# Editing a minibinder against a phage tail assembly chaperone

The target is phage tail assembly chaperone protein E (or 41 or 14) from Hyphomicrobiales, possibly a single domain of it.

Target sequence: MTKTIQLKTPIEHNGTTYTELTFREATTGDVATAEAVGGGDFMQTLAIVASITGVPLPAIRQISMREFKRLAEEVKDLLGESEESAA

Starting binder: SLLKRFAYFILAASVIEALEEGMDEDEFYDKAAKIVKDFMKENGEDDAEKVVNMVVSGARFYYEDSDLSEEEKEEIIKEFRKRLMKKLEEKLQ

Predicted complex (target, then binder):
């Protein structure tokens, strides 16, 4: 199960431009990788997004707070539908 | 859970959006504490310190790229936590 969300403002890292984020189903490995990044809960959530989307964290950090809230809300609904089985 | 991580992230982002509006400081903390209180009620969360810490991690991220010194950033974050927690405790009574 995947969901693709369009970015209002393209982001860029190392010459690659990203205009959308594609979220696959998260794994325990995504969370573990994000926890290794450190930096507190907010930063770790960004790192989880980077891991799931395959977009480098430096690019993910370029997304505005307002746009990130929108993206998180859209993804939260997707995850809510899937998490029922994981509880 | 991942769902809860994203819910806390949205909470922190909501408080930071209010911060960016540039309202009066007292008005901001009143609004921020109400947002946190409503989140705690909606999600059945009893641990105010835990929720405030999540919001604080968002504030720390927000100030990371500022021109402020590290000492100034730490003082701002310390004051932010203190005032948010105090206002939240008042609303929870």
């Amino acid at each position: 199960m995947t969901k693709t969300i369009q970015l209002k403002t393209p982001i860029e890292h190392n010459g690659t431009t990203y205009t959308e984020l594609t979220f696959r189903e998260a794994t325990t490995g995504d969370v573990a990788t994000a926890e290794a990044v450190g930096g507190g809960d907010f930063m770790q959530t960004l790192a989880i997004v980077a891991s799931i989307t395959g977009v480098p964290l430096p690019a993910i950090r370029q997304i505005s707070m307002r746009e990130f809230k929108r993206l998180a809300e859209e993804v939260k609904d997707l995850l809510g539908e899937s998490e029922e089985s994981a509880a | 859970s991942l769902l809860k991580r994203f819910a806390y992230f949205i909470l922190a982002a909501s408080v930071i959006e209010a911060l960016e509006e540039g309202m009066d400081e007292d008005e901001f903390y009143d609004k921020a504490a109400k947002i946190v209180k409503d989140f705690m009620k909606e999600n059945g969360e009893d641990d105010a310190e835990k929720v405030v810490n999540m919001v604080v991690s968002g504030a720390r991220f927000y100030y990371e790229d500022s021109d402020l010194s590290e000492e100034e950033k730490e003082e701002i974050i310390k004051e932010f936590r203190k005032r948010l927690m105090k206002k939240l405790e008042e609303k929870l009574q």

All structures here are models, and the effects on binding are predicted from them rather than measured.

## Round 1: F61Y

Problem: Binder F61, in helix 3, packs against target F42, M43, L46, R61 and M65. What does tyrosine do here?

Solution: Predicted affinity is higher, and F61Y joins the baseline. The ring keeps the same partners, so the contacts do not explain the gain. The added hydroxyl may suit the polar surroundings of target R61.

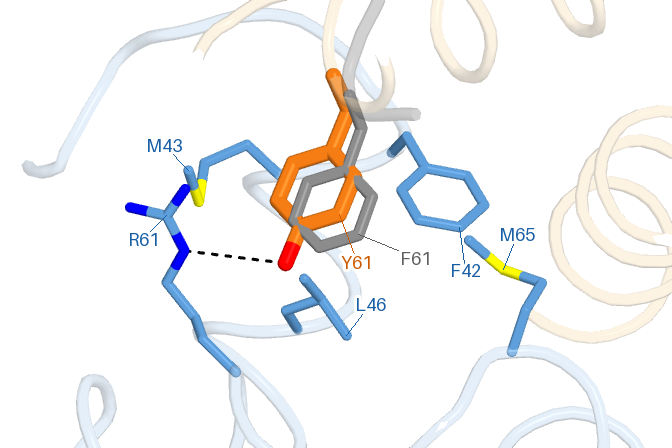
F61Y beside target F42, M43, L46, R61 and M65, with the old side chain gray, the new one orange and target residues blue. Here and below, any dashes link polar atoms that lie close in one sampled model; a bond that most other predictions lack is treated as absent in the text.

## Round 2: G58D

Problem: Binder G58, in helix 3, only grazes target F42. How does aspartate fare?

Solution: Predicted affinity is far lower. The complex has no reliable modelled arrangement. Probably there is little room here, especially for a charge against an aromatic ring.

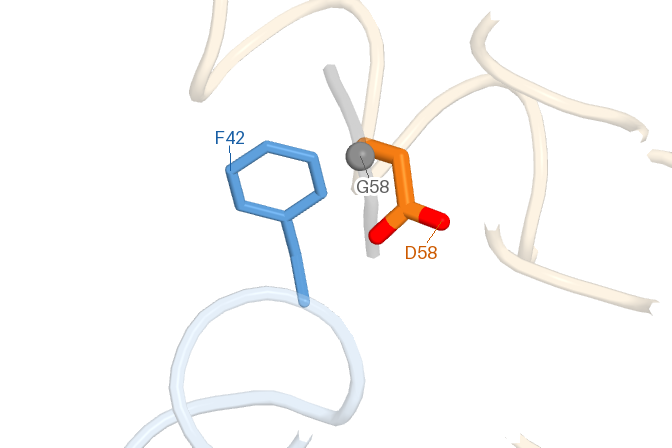
G58D beside target F42.

## Round 3: E17D

Problem: Binder E17, in helix 1, forms salt bridges with target R66 and K69. What follows from shortening it?

Solution: The predicted effect is neutral, so E17 stays. Aspartate still pairs with R66 but loses K69, suggesting that the latter bridge adds little.

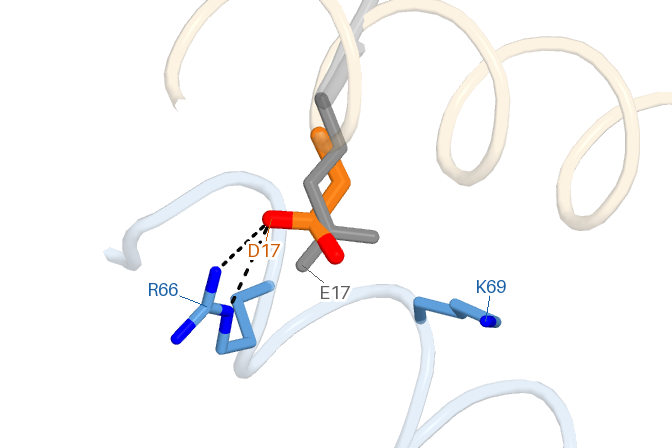
E17D with target R66 and K69.

## Round 4: Y61T

Problem: Binder Y61 lies against target F42, M43, L46, R61 and M65. What happens with the smaller threonine?

Solution: The edit underperforms in silico. Threonine reaches only F42, and binder F6 loses target V75. A hydroxyl apparently cannot replace the ring's broad packing surface.

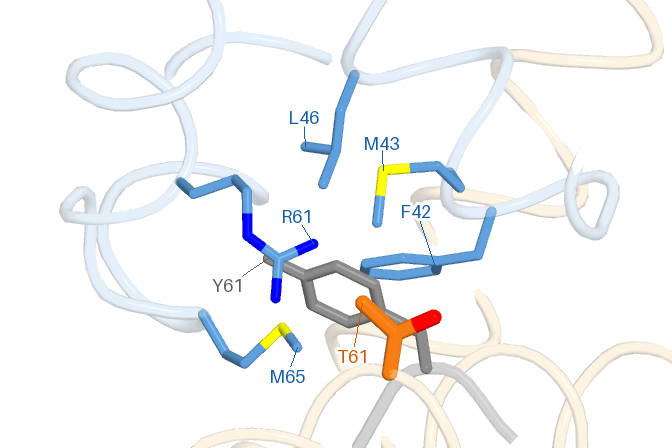
Y61T with target F42, M43, L46, R61 and M65.

## Round 5: E17Y

Problem: Binder E17 packs on target R66 and pairs with both R66 and K69. How does an aromatic ring compare?

Solution: The predicted effect is negative. Tyrosine rests on R66 without either salt bridge. Binder S14 also loses its hydrogen bond to target K69, though binder E64 gains a bridge to target R61. The ring seems to offer too little packing to repay these losses.

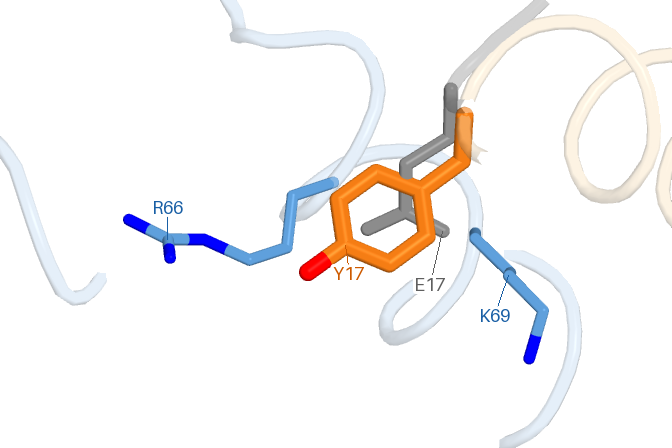
E17Y with target R66 and K69.

## Round 6: A13K

Problem: Binder A13, in helix 1, touches target M65. What does lysine do in its place?

Solution: It underperforms badly in silico. No dependable binding pose emerges. A likely cause is a positive charge pushed among nonpolar side chains, close to target R66 and K69.

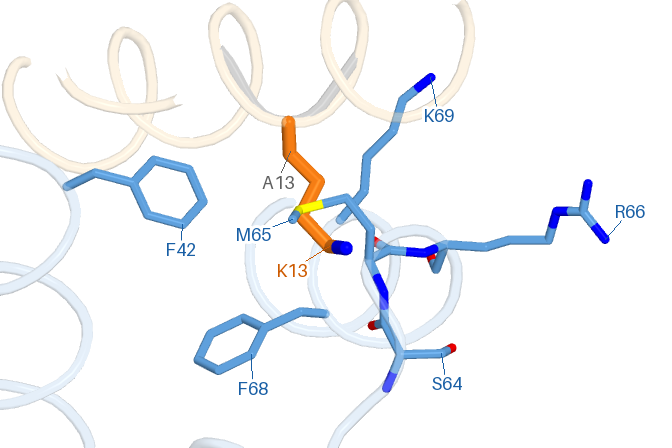
A13K laid onto the earlier design's pose, with target F42, M65, R66, F68 and K69.

## Round 7: L3G

Problem: Binder L3, near the start of helix 1, contacts target K76, G80 and E83. What if its side chain is removed?

Solution: Predicted affinity is about the same, and L3 remains. Glycine merely brushes K76 and G80. Target R61 loses binder Y61 but gains a salt bridge with binder E64. The leucine's packing appears dispensable.

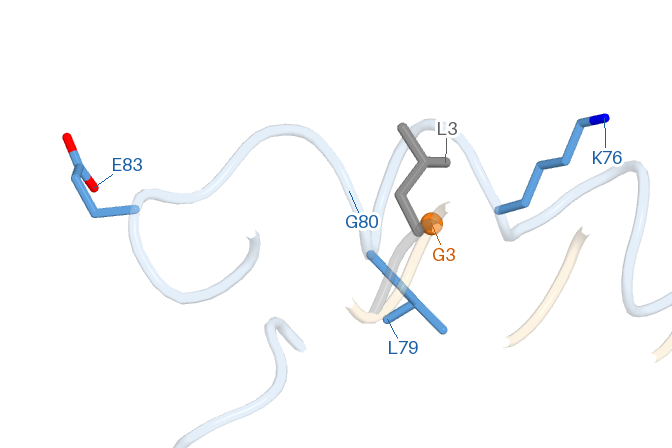
L3G with target K76, L79, G80 and E83.

## Round 8: E20K

Problem: Binder E20, in helix 1, makes only glancing contact with target M65. What does reversing its charge do?

Solution: Predicted affinity is lower. Lysine finds no lasting partner, and binder Y61 loses target R61. With R66 and K69 on this stretch of the target, added positive charge may be unwelcome even without direct contact.

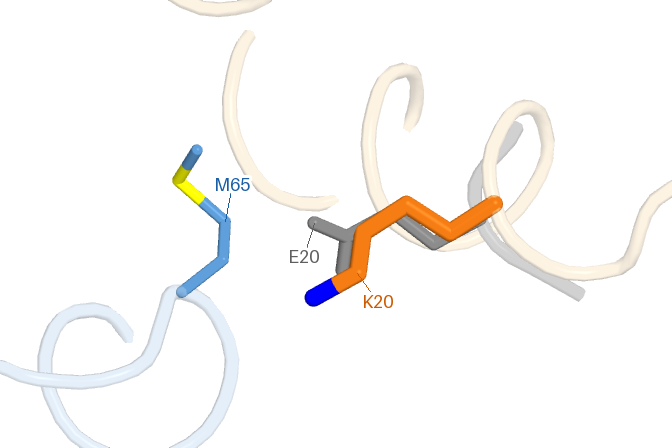
E20K near target M65.

## Round 9: L3I

Problem: Binder L3 sits against target K76, G80 and E83. How does its isomer, isoleucine, perform?

Solution: The two are level in silico, so the baseline stands. Isoleucine packs on target L79 instead, and this peripheral site seems indifferent to the exchange.

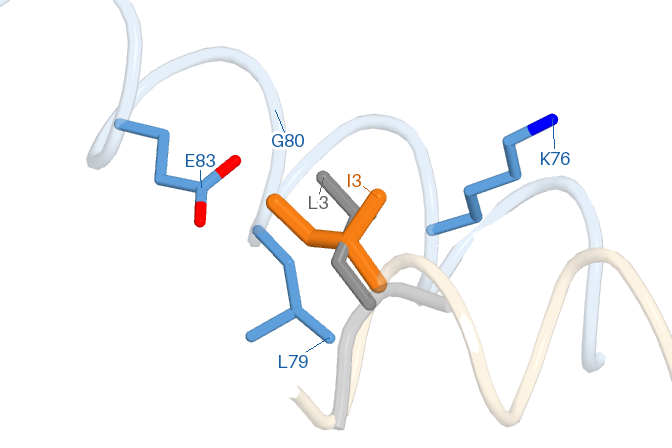
L3I with target K76, L79, G80 and E83.

## Round 10: A13F

Problem: Binder A13 contacts target M65. What comes of a large, uncharged ring here?

Solution: The predicted effect is negative. Phenylalanine reaches target F42, M65, F68 and K69, and binder Y62 gains target M65. However, binder Y61 and D65 both lose target R61. The rigid ring may enlarge its own contact at the cost of displacing helix 3.

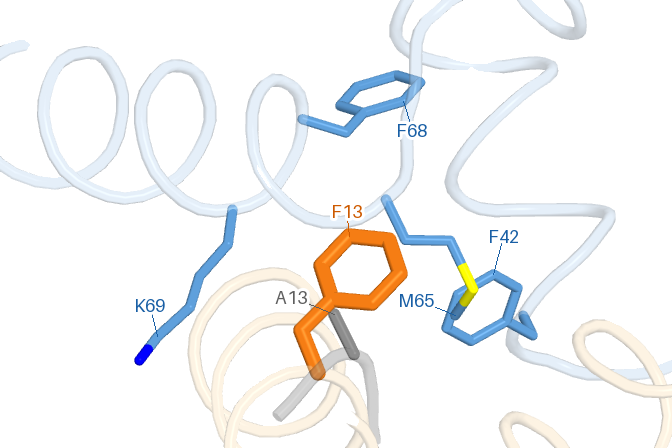
A13F with target F42, M65, F68 and K69.

## Round 11: I10D

Problem: Binder I10, in helix 1, packs along target K69, A72, E73 and K76. What is the effect of aspartate?

Solution: The variant underperforms in silico. Aspartate keeps only the A72 packing and puts its charge near the like-charged E73, while binder F9 loses target A72. Despite the lysines, this site probably rewards packing against their hydrocarbon stems.

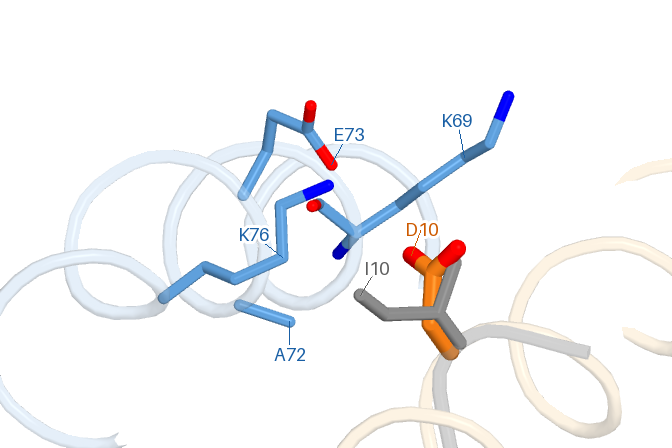
I10D with target K69, A72, E73 and K76.

## Round 12: E17I

Problem: Binder E17 makes salt bridges to target R66 and K69. How does a branched, nonpolar side chain compare?

Solution: E17I outperforms the baseline in silico and is carried forward with F61Y. Isoleucine packs on target M65, R66 and K69, while binder E21 takes over the bridge to R66. Tyrosine achieved neither the wider packing nor this replacement, which may explain their different outcomes.

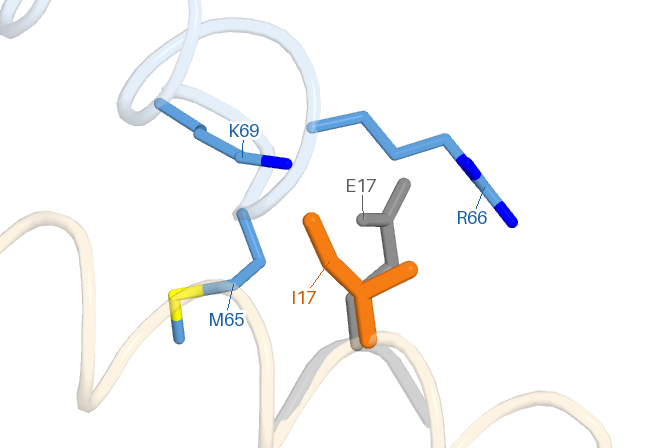
E17I with target M65, R66 and K69.

## Round 13: L3D

Problem: Binder L3 now rests on target K76 and G80. What happens when it becomes acidic?

Solution: Predicted affinity is essentially unchanged, and L3 is retained. Aspartate lies near the like-charged target E83, and binder F6 loses target A72. As with glycine and isoleucine, the position appears to matter little.

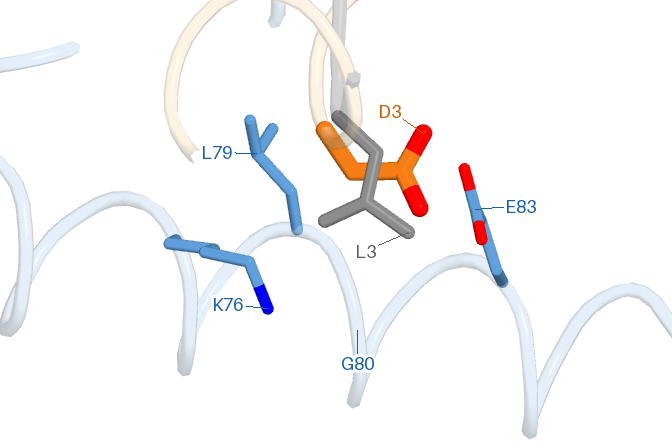
L3D with target K76, L79, G80 and E83.

## Round 14: R5F

Problem: Binder R5, in helix 1, forms a salt bridge with target E35 and packs on I48. What does phenylalanine change?

Solution: The predicted effect is strongly negative. The new residue packs on target V31 and I48 and makes a backbone hydrogen bond with T45, while binder L2 gains target A26. The salt bridge is gone, however, and a ring may fit poorly beside the unpaired E35.

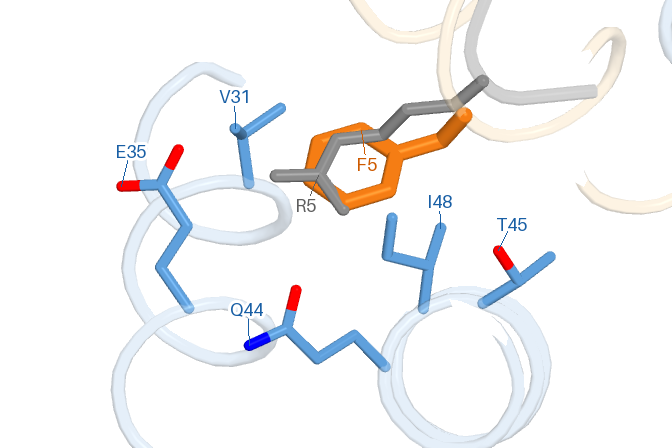
R5F with target V31, E35, Q44, T45 and I48.

## Round 15: A13L

Problem: Binder A13 now touches target M65 and K69. How does leucine fare?

Solution: Predicted affinity is higher, so A13L joins F61Y and E17I in the baseline. Leucine packs on target F42, M65, F68 and K69. Binder R5 gains target T45, binder I16 gains F42, and binder E20 gains M65. Leucine seems to fill the site without lysine's charge or phenylalanine's rigid bulk, although those were tried before E17I.

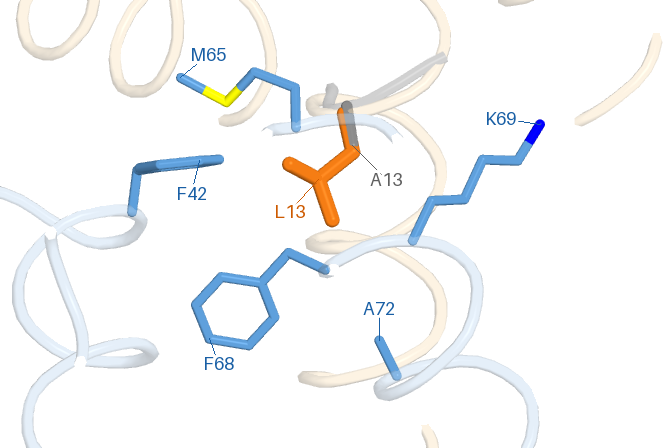
A13L with target F42, M65, F68, K69 and A72.

## Round 16: F9R

Problem: Binder F9, in helix 1, lies among target F42, T45, L46, F68 and A72. What does arginine do here?

Solution: Predicted affinity is much lower. The binder can no longer be placed with confidence. Arginine probably sacrifices aromatic packing while burying a charge in a largely nonpolar pocket.

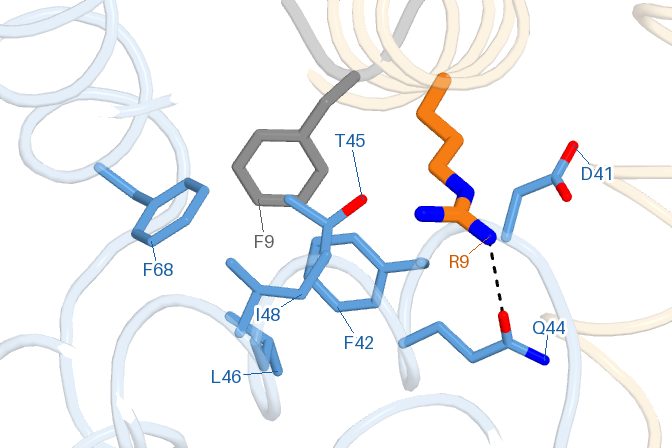
F9R with target D41, F42, Q44, T45, L46, I48 and F68.

## The resulting design

The best design carries F61Y, E17I and A13L. It far outperforms the start in silico, and its interface is modelled with confidence.

Final binder: SLLKRFAYFILALSVIIALEEGMDEDEFYDKAAKIVKDFMKENGEDDAEKVVNMVVSGARYYYEDSDLSEEEKEEIIKEFRKRLMKKLEEKLQ

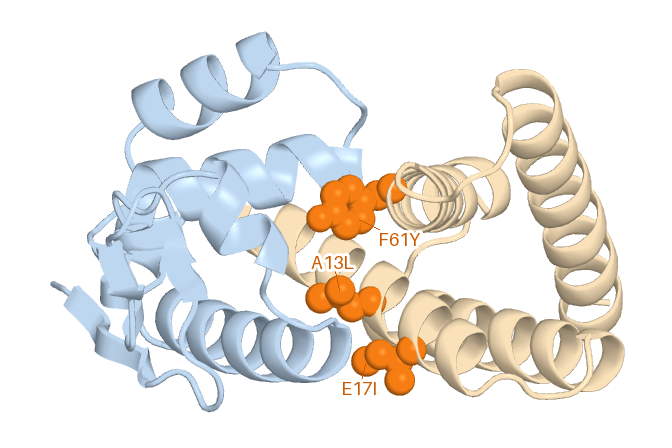
The final complex, with the target pale blue, the binder pale orange and the side chains that differ from the start as orange spheres.

## What this target wants

The predictions favor a nonpolar face on binder helix 1, with F9 and L13 against target F42 and F68, I10 along target K69 to K76, and I17 against target M65, R66 and K69. Position 13 does best with a medium-sized aliphatic side chain. Binder L2 and F6 extend this face toward target L79, though neither was edited.

In helix 3, they favor glycine over aspartate at 58 and an aromatic ring at 61. Tyrosine does best there, and in the final model it hydrogen-bonds to target R61.

Around this core, binder E21 and D65 pair with target R66 and R61, respectively. Arginine is favored over phenylalanine at binder position 5, although its bridge to target E35 is absent from the final model. Binder position 3 tolerates every replacement tried.

The predictions argue against charges at binder positions 9, 10, 13 and 58, lysine at 20, aromatic rings at 5, 13 and 17, and a small side chain at 61.